A minibinder against a Chitinophaga response regulator receiver domain

A methionine projects from a target helix at the center of this site, with phenylalanines beside it and charged residues around the rim. The target is a response regulator receiver domain-containing protein from Chitinophaga, and the binder is a 72-residue minibinder with three helices. All structures and binding outcomes here are computer predictions, not measurements.

Target sequence: MHKRTIMMIDDDADDRQLFCDALQEVAPGTHALVFESGVEALSRLQDNTVSVPDYIFLDINMPLMNGKECLSALKKIAHLKLTQIIMLSTSAMREDFNESMELGAQFFMTKPSSFTDLCENIRNVLENKFKHMLRN

Starting binder sequence: MEELKKELEEIKEILEKEKNEITIIQGLMIANALVKEYYLETEPSLSSSEINKKALKEFKEVFKELYNKYLK

A model of the two together, with the target as the first chain:
């Protein structure tokens, strides 16, 4: 029985709460870890004080260490080799997509405007249904 | 490898018909991720950096025109 560990890194408390609510709705059996900064998350992952996450949802727009800087640092951590990193942004900018892909992110999505859409997006990610997100 | 190539061609055909730029770009990221997952499974001795670079190279070869148009 595989209990997945899902990490969320986002400086916005409302977004963190919405994510936790959505995760409870779509995957209540998962272990959720939330951090308000990339610096804190990196510290815990580097010294192994938290479980190795299966997924990291990483906000791109954070004040002290932006998400792309955090992504670059995360990809250098050897025990996160199998961790899927999903970038989140309030806006869809071409440069952000390309840089995130070059840095090794698994996927990039815009933050949805509704709770229902957030749940569906998280469900698709966790069920490896990325291809279904290309539907007509 | 042949299953991967077939799946990538299916995605490419879908994206060539798609008009929404964001959807096209997300599809390109999905294609790259599929190549990365393939190498994670078949080349477990490679580092994360090596797999990422190898997957990007394969992805860019298959999706050359779409990558140049939408991501470059």
């Amino acid at each position: 029985m595989h209990k997945r560990t899902i990490m969320m890194i986002d400086d916005d408390a409302d977004d963190r709460q919405l994510f936790c609510d959505a995760l409870q709705e779509v995957a209540p059996g998962t272990h959720a870890l939330v951090f308000e900064s990339g610096v804190e998350a990196l510290s815990r992952l580097q010294d192994n004080t938290v479980s190795v996450p299966d997924y990291i949802f990483l906000d791109i727009n954070m004040p002290l260490m932006n998400g792309k800087e955090c992504l670059s640092a995360l990809k250098k951590i050897a025990h996160l080799k199998l961790t899927q990193i999903i970038m989140l942004s309030t806006s869809a900018m071409r440069e952000d997509f390309n840089e995130s892909m070059e840095l090794g992110a698994q996927f990039f999505m815009t933050k949805p405007s509704s709770f229902t859409d957030l749940c569906e997006n998280i469900r698709n990610v966790l069920e490896n249904k990325f291809k279904h997100m290309l539907r007509n | 490898m042949e299953e991967l190539k077939k799946e990538l061609e299916e995605i490419k055909e879908i994206l060539e018909k798609e008009k929404n730029e964001i959807t096209i770009i997300q599809g390109l990221m999905i294609a790259n991720a599929l190549v990365k997952e393939y190498y994670l499974e078949t080349e477990p001795s490679l580092s994360s950096s090596e797999i990422n670079k190898k997957a990007l190279k394969e992805f860019k070869e298959v999706f050359k025109e779409l990558y140049n148009k939408y991501l470059k």

Each variant makes one change to the binder and is compared with the reference, the best design so far. A change is carried forward only where stated.

1. F59V shrinks a helix 3 phenylalanine that rests against the target's Met101. The calculation has no real preference. Valine only grazes Met101, and salt bridges to target Lys131 and Glu102 disappear, while binder Glu21 settles against target Arg94. The aromatic ring appears dispensable.

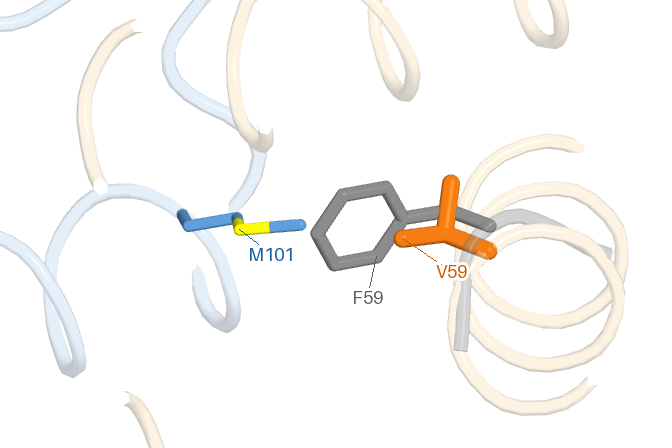
F59V beside target Met101, with the old side chain in gray, the new one in orange and target residues in blue. The close-ups each come from a single predicted structure, whose polar contacts are dashed; only those that persist from model to model count as bonds in the text.

2. N52S shortens a helix 3 asparagine that hydrogen-bonds to the backbone of target Glu102. The variant is strongly disfavored, and the binder can no longer be placed reliably. Serine may be too short to reach that backbone, but without a dependable structure the cause is uncertain.

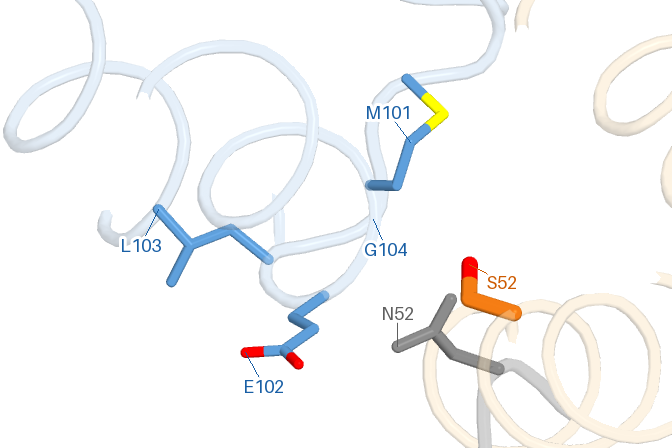
N52S with target Met101, Glu102, Leu103 and Gly104.

3. N32Y puts an aromatic ring on helix 2, where asparagine lies against the target's Met101. The calculation disfavors it heavily. No trustworthy arrangement of the complex emerges, possibly because tyrosine needs more room than the space beside Met101 offers.

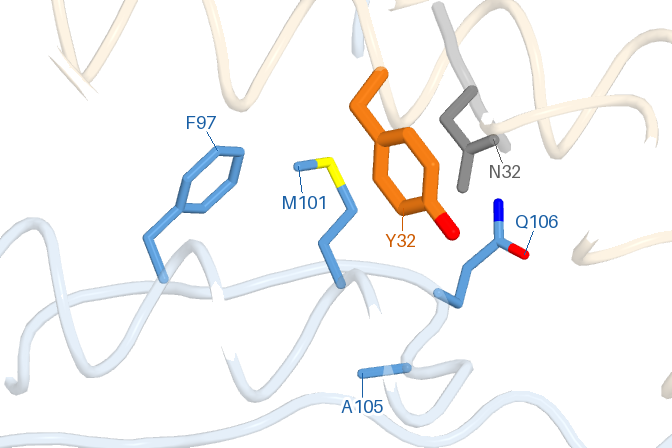
N32Y with target Phe97, Met101, Ala105 and Gln106.

4. E37S replaces a helix 2 glutamate that hydrogen-bonds to target Gln106. The result is level with the reference. Serine keeps the bond, suggesting that the charge is unnecessary. New hydrogen bonds from binder Ala33 and Lys36 may offset packing lost by binder Ile22 and Gln26.

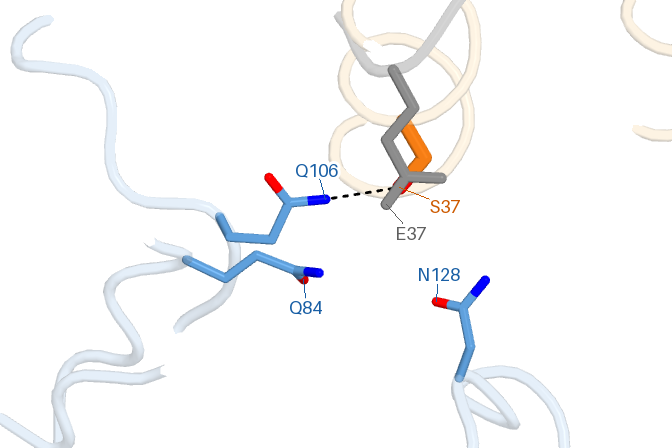
E37S with target Gln84, Gln106 and Asn128.

5. L56K introduces a charge on helix 3, where leucine touches target Met101 and Glu102. It is neither favored nor disfavored. Lysine finds no lasting partner, and binder Asn52 and Lys60 lose their links to Glu102, as does binder Lys36 to target Gly104. Losing the Asn52 bond therefore seems insufficient to explain variant 2.

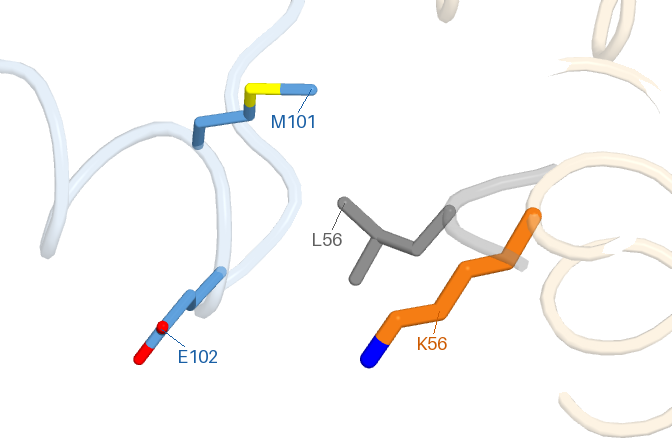
L56K with target Met101 and Glu102.

6. I22R exchanges a helix 2 isoleucine, seated against target Ala92 and Phe97, for arginine. This is disfavored by the calculation. Arginine only skims target Ala92 and Thr110, and binder Leu71 parts from target Asn98. A long, charged side chain is probably a poor cover for this nonpolar patch.

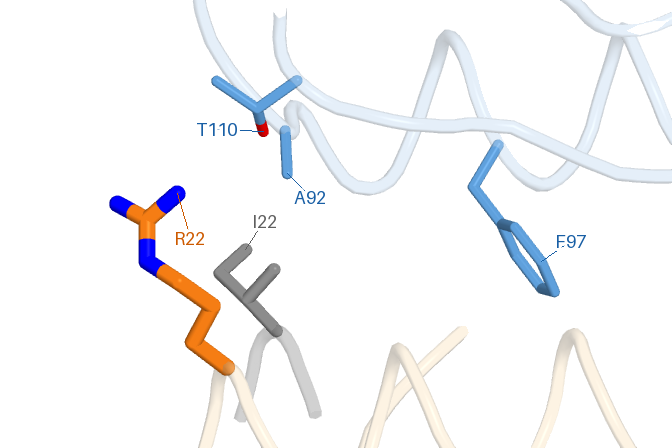
I22R with target Ala92, Phe97 and Thr110.

7. E21V removes the helix 2 glutamate that forms a salt bridge with target Arg94. The prediction hardly moves. Valine makes no consistent target contact, and the backbone of binder Lys69 also releases Arg94. The bridge may be worth little, as is common where water competes for charged groups.

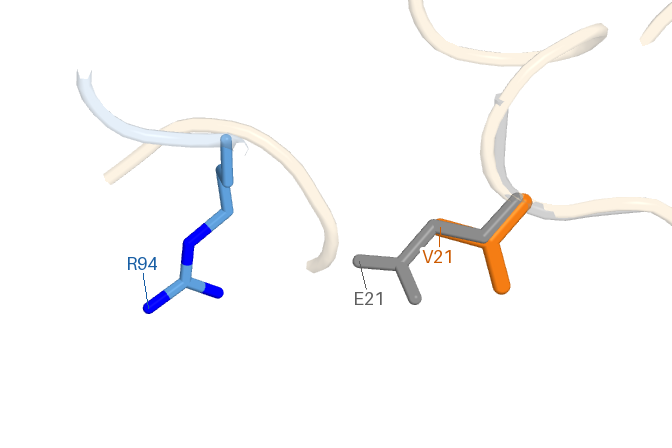
E21V with target Arg94.

8. E21S replaces the same partner of target Arg94 with a small polar residue. The calculation rates it about equal to the reference. Serine has no stable hold on the target either, which supports the inference that this salt bridge is optional.

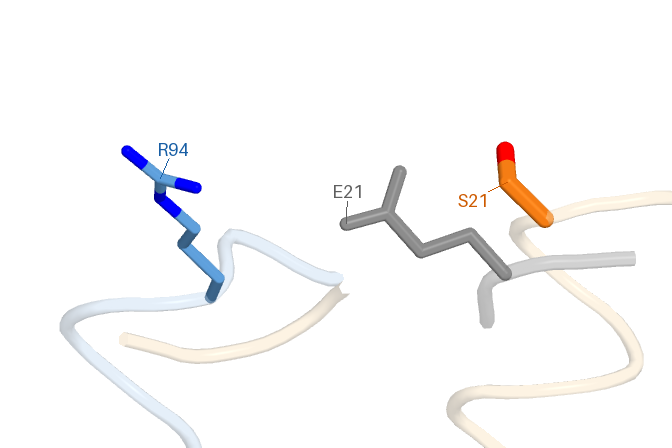
E21S with target Arg94.

9. Q26W alters a helix 2 glutamine that contacts target Phe97 and Phe107 and hydrogen-bonds to the backbone of target Phe108. Neither design is clearly favored. Tryptophan retains only the Phe97 contact. Elsewhere, binder Lys36 gains a bond to the backbone of target Ala105, while binder Lys69 loses its bond to target Arg94. The broad ring may compensate for what glutamine supplied.

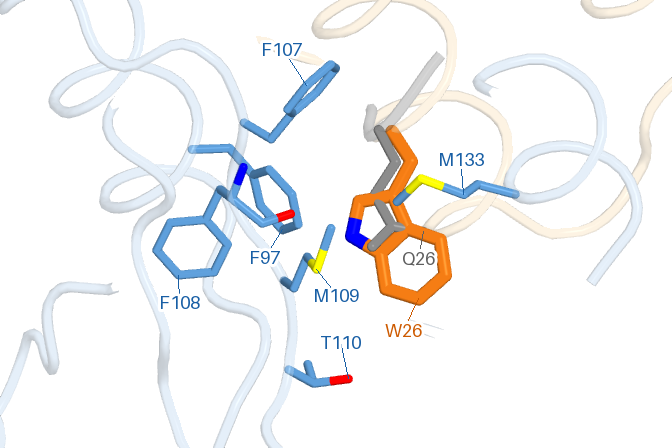
Q26W with target residues including Phe97, Phe107 and Phe108.

10. A33S adds a hydroxyl to a helix 2 alanine that sits against target Gln106. The calculation favors the variant, which becomes the reference. Serine preserves the packing and adds a hydrogen bond to the Gln106 backbone. The likely benefit is that it satisfies a polar main-chain group with very little added bulk.

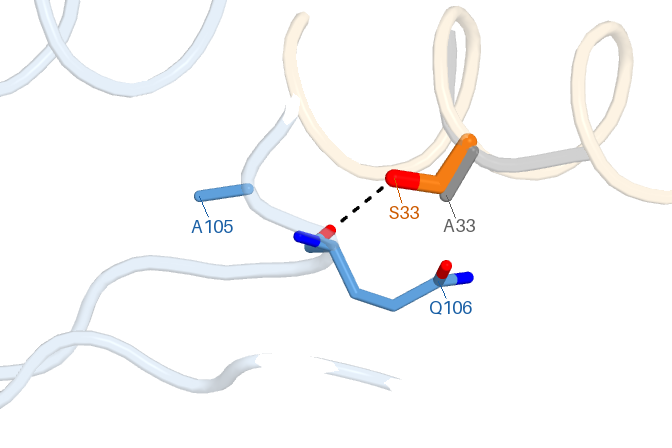
A33S with target Ala105 and Gln106.

11. L56K returns, now alongside Ser33, again replacing the leucine that touches target Met101 and Glu102. Here it is disfavored. Lysine forms a salt bridge with Glu102, but binder Asn52 and Lys60 lose that residue, and binder Ser48 loses a hydrogen bond to target Lys75. Since variant 5 also gives up the leucine's packing, the cost seems to depend on the surrounding design.

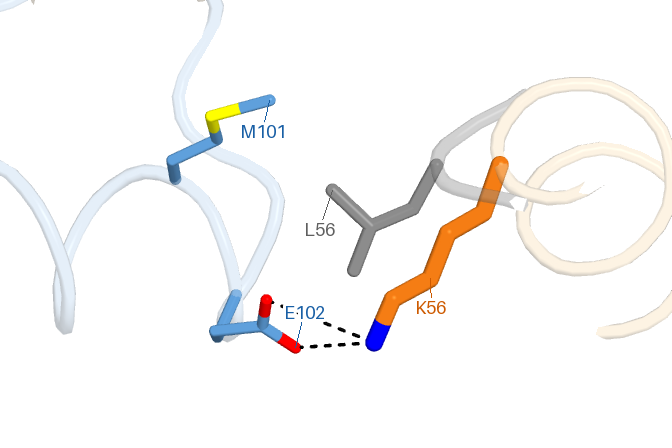
L56K in the Ser33 design, with target Met101 and Glu102.

12. M29V shortens a helix 2 methionine that reaches target Ser100, Met101, Ala105, Phe107 and Phe108. The calculation disfavors the change. Valine touches only Phe107, and binder Gln26 loses its bond to the Phe108 backbone. A short, branched side chain probably cannot fill the space between the target's helix and strand.

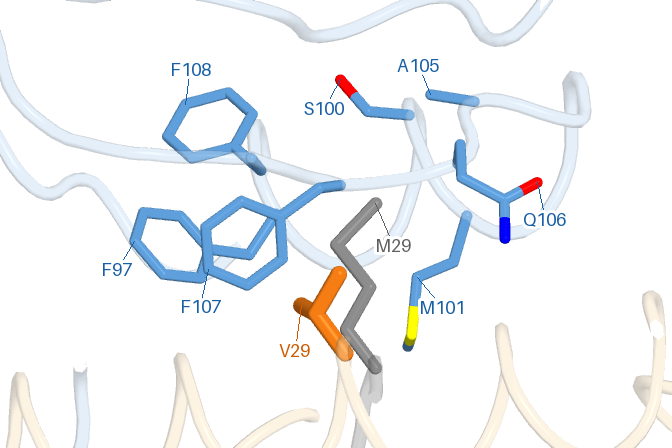
M29V with target residues including Ser100, Met101, Phe107 and Phe108.

13. I51M changes a helix 3 isoleucine that only brushes target Lys81. The variant is disfavored. Methionine is just as marginal there, so the local contacts do not explain the result. The effect may be indirect: binder Met29 trades target Ser100 and Ala105 for Phe97, and binder Ser48 lets go of target Lys75.

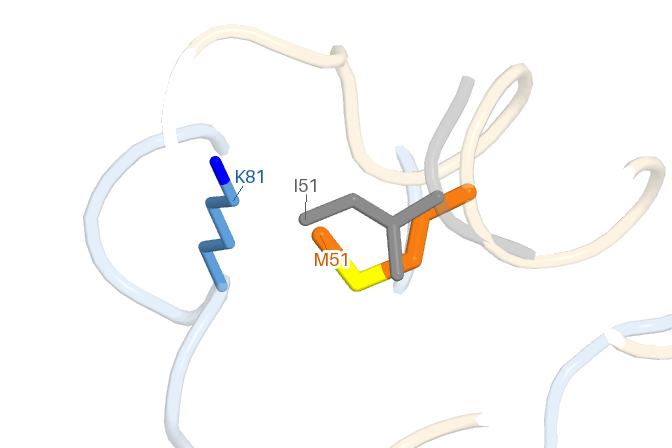
I51M with target Lys81.

14. K36M replaces a helix 2 lysine that hydrogen-bonds to the backbone of target Gly104 and Ala105 and lies near the target's positively charged Lys75. This variant is favored and takes over as the reference. Methionine rests on Gly104 without those bonds, and the bond from binder Ser48 to Lys75 also goes. Relief of charge repulsion plausibly outweighs these losses.

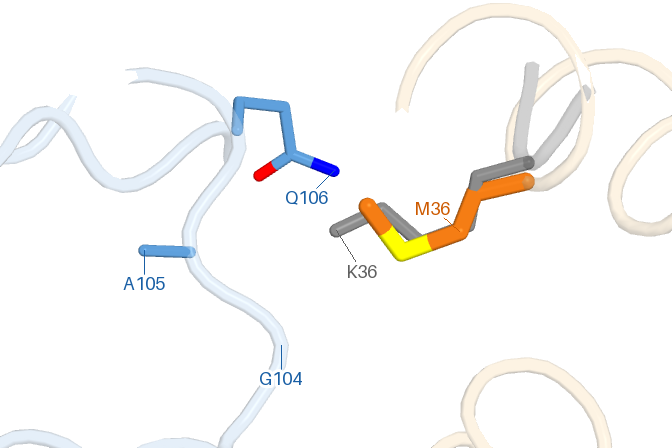
K36M with target Gly104, Ala105 and Gln106.

15. I51W places tryptophan where isoleucine makes glancing contact with target Lys81. It is disfavored by a wide margin. The ring does pack against Lys81, so the contacts offer no clear cause. Together with variant 13, this hints that isoleucine matters to the binder's own shape.

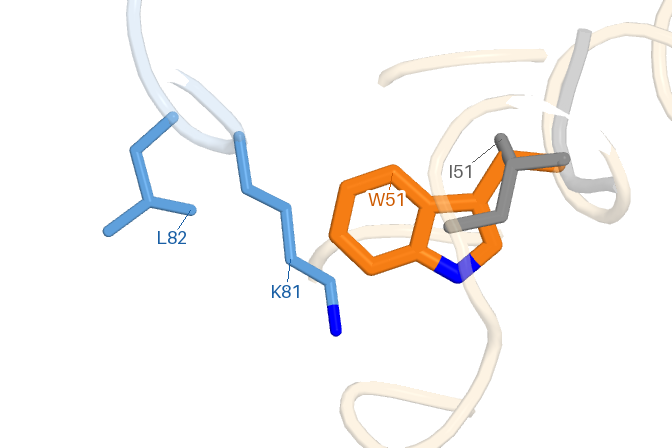
I51W with target Lys81 and Leu82.

16. M29F substitutes a ring for the methionine lying among target Ser100, Met101, Ala105, Phe107 and Phe108. The calculation is essentially indifferent. Phenylalanine keeps those neighbors and adds target Phe97 and Gln106, while binder Leu71 also reaches Phe97. Unlike valine, both larger residues apparently fill the space adequately.

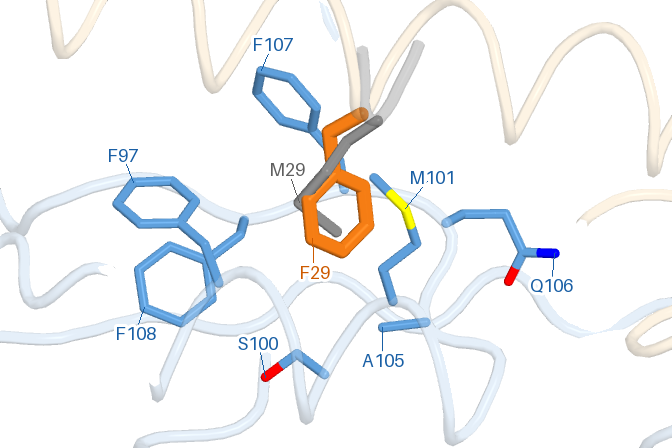
M29F with target residues including Phe97, Met101, Gln106 and Phe107.

17. I25L moves the branch point of a helix 2 side chain that leans on target Phe97. The change is favored by the calculation and joins the reference. Leucine holds Phe97 and also reaches target Arg94, perhaps along the nonpolar part of its side chain. Leucine's greater preference for helices may contribute too.

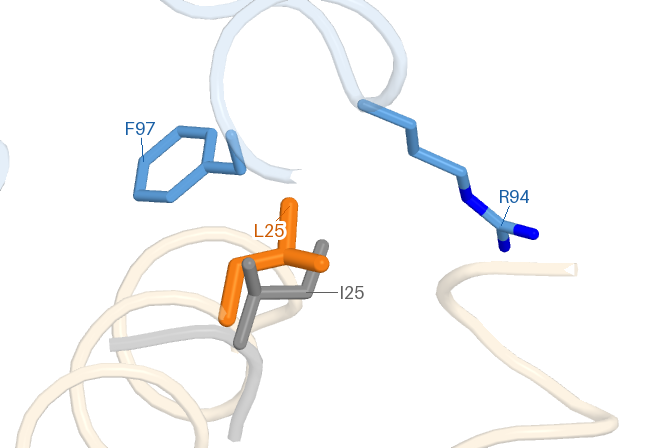
I25L with target Arg94 and Phe97.

18. Q26Y replaces the glutamine that touches target Phe97 and Phe107 and bonds to the backbone of target Phe108. The calculation disfavors it. Tyrosine lies against Phe97 and Phe108 and hydrogen-bonds to the side chain and backbone of target Thr110, while binder Ile22 loses Phe97. Tryptophan gives up the Phe108 bond without penalty, so the disturbance of Ile22 is another candidate cause, though an uncertain one.

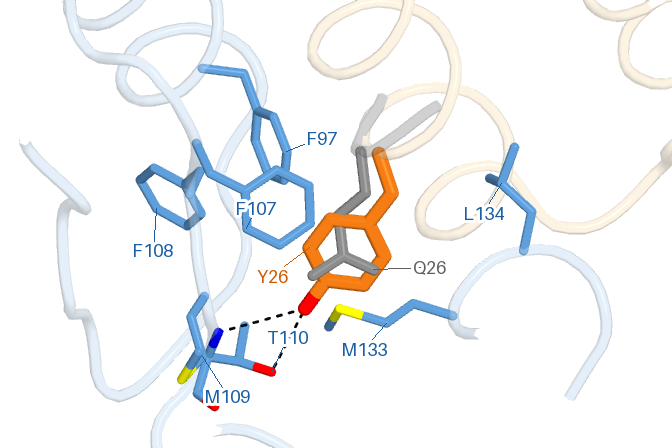
Q26Y with target residues including Phe97, Phe107, Phe108 and Thr110.

19. T23L enlarges a helix 2 threonine in contact with target Leu134. The outcome is about even. Leucine makes only faint contact with target Met133, Leu134 and Asn136. Binder Ile22 again loses target Phe97, so that loss alone is unlikely to account for variant 18.

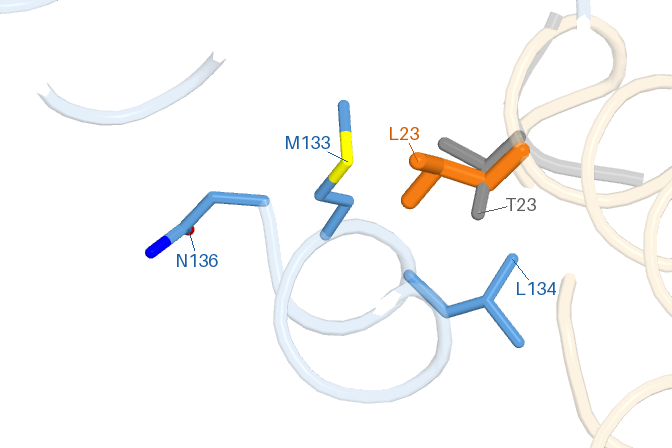
T23L with target Met133, Leu134 and Asn136.

The best design is variant 17, which combines A33S, K36M and I25L. The calculation strongly favors it over the starting binder and predicts its interface with confidence.

Final binder sequence: MEELKKELEEIKEILEKEKNEITILQGLMIANSLVMEYYLETEPSLSSSEINKKALKEFKEVFKELYNKYLK

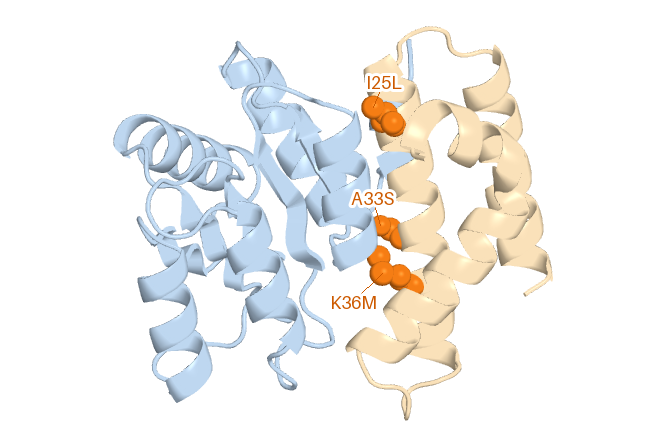
The final complex, with the target in pale blue, the binder in pale orange and the side chains from I25L, A33S and K36M as orange spheres.

The predictions favor a binder whose helix 2 covers the target's Phe97, Met101 and Phe107 with mostly nonpolar side chains. On the binder, that means isoleucine at 22, leucine at 25, and methionine or phenylalanine at 29. Along the target loop from Gly104 to Gln106, they favor a small hydrogen-bonding serine at binder position 33 and an uncharged methionine at 36. Helix 3 flanks target Met101 and Glu102, with leucine the safer choice at 56. Binder positions 21, 23, 37 and 59 tolerate the replacements tried, and 26 accepts glutamine or tryptophan.

The changes to avoid, by these predictions, are arginine at 22, tyrosine at 26, valine at 29, methionine at 51, and a return to lysine at 36, near target Lys75. The largest predicted penalties come from tyrosine at 32, tryptophan at 51 and serine at 52, so the binder's Asn32, Ile51 and Asn52 are best retained, even though their contacts do not reveal why.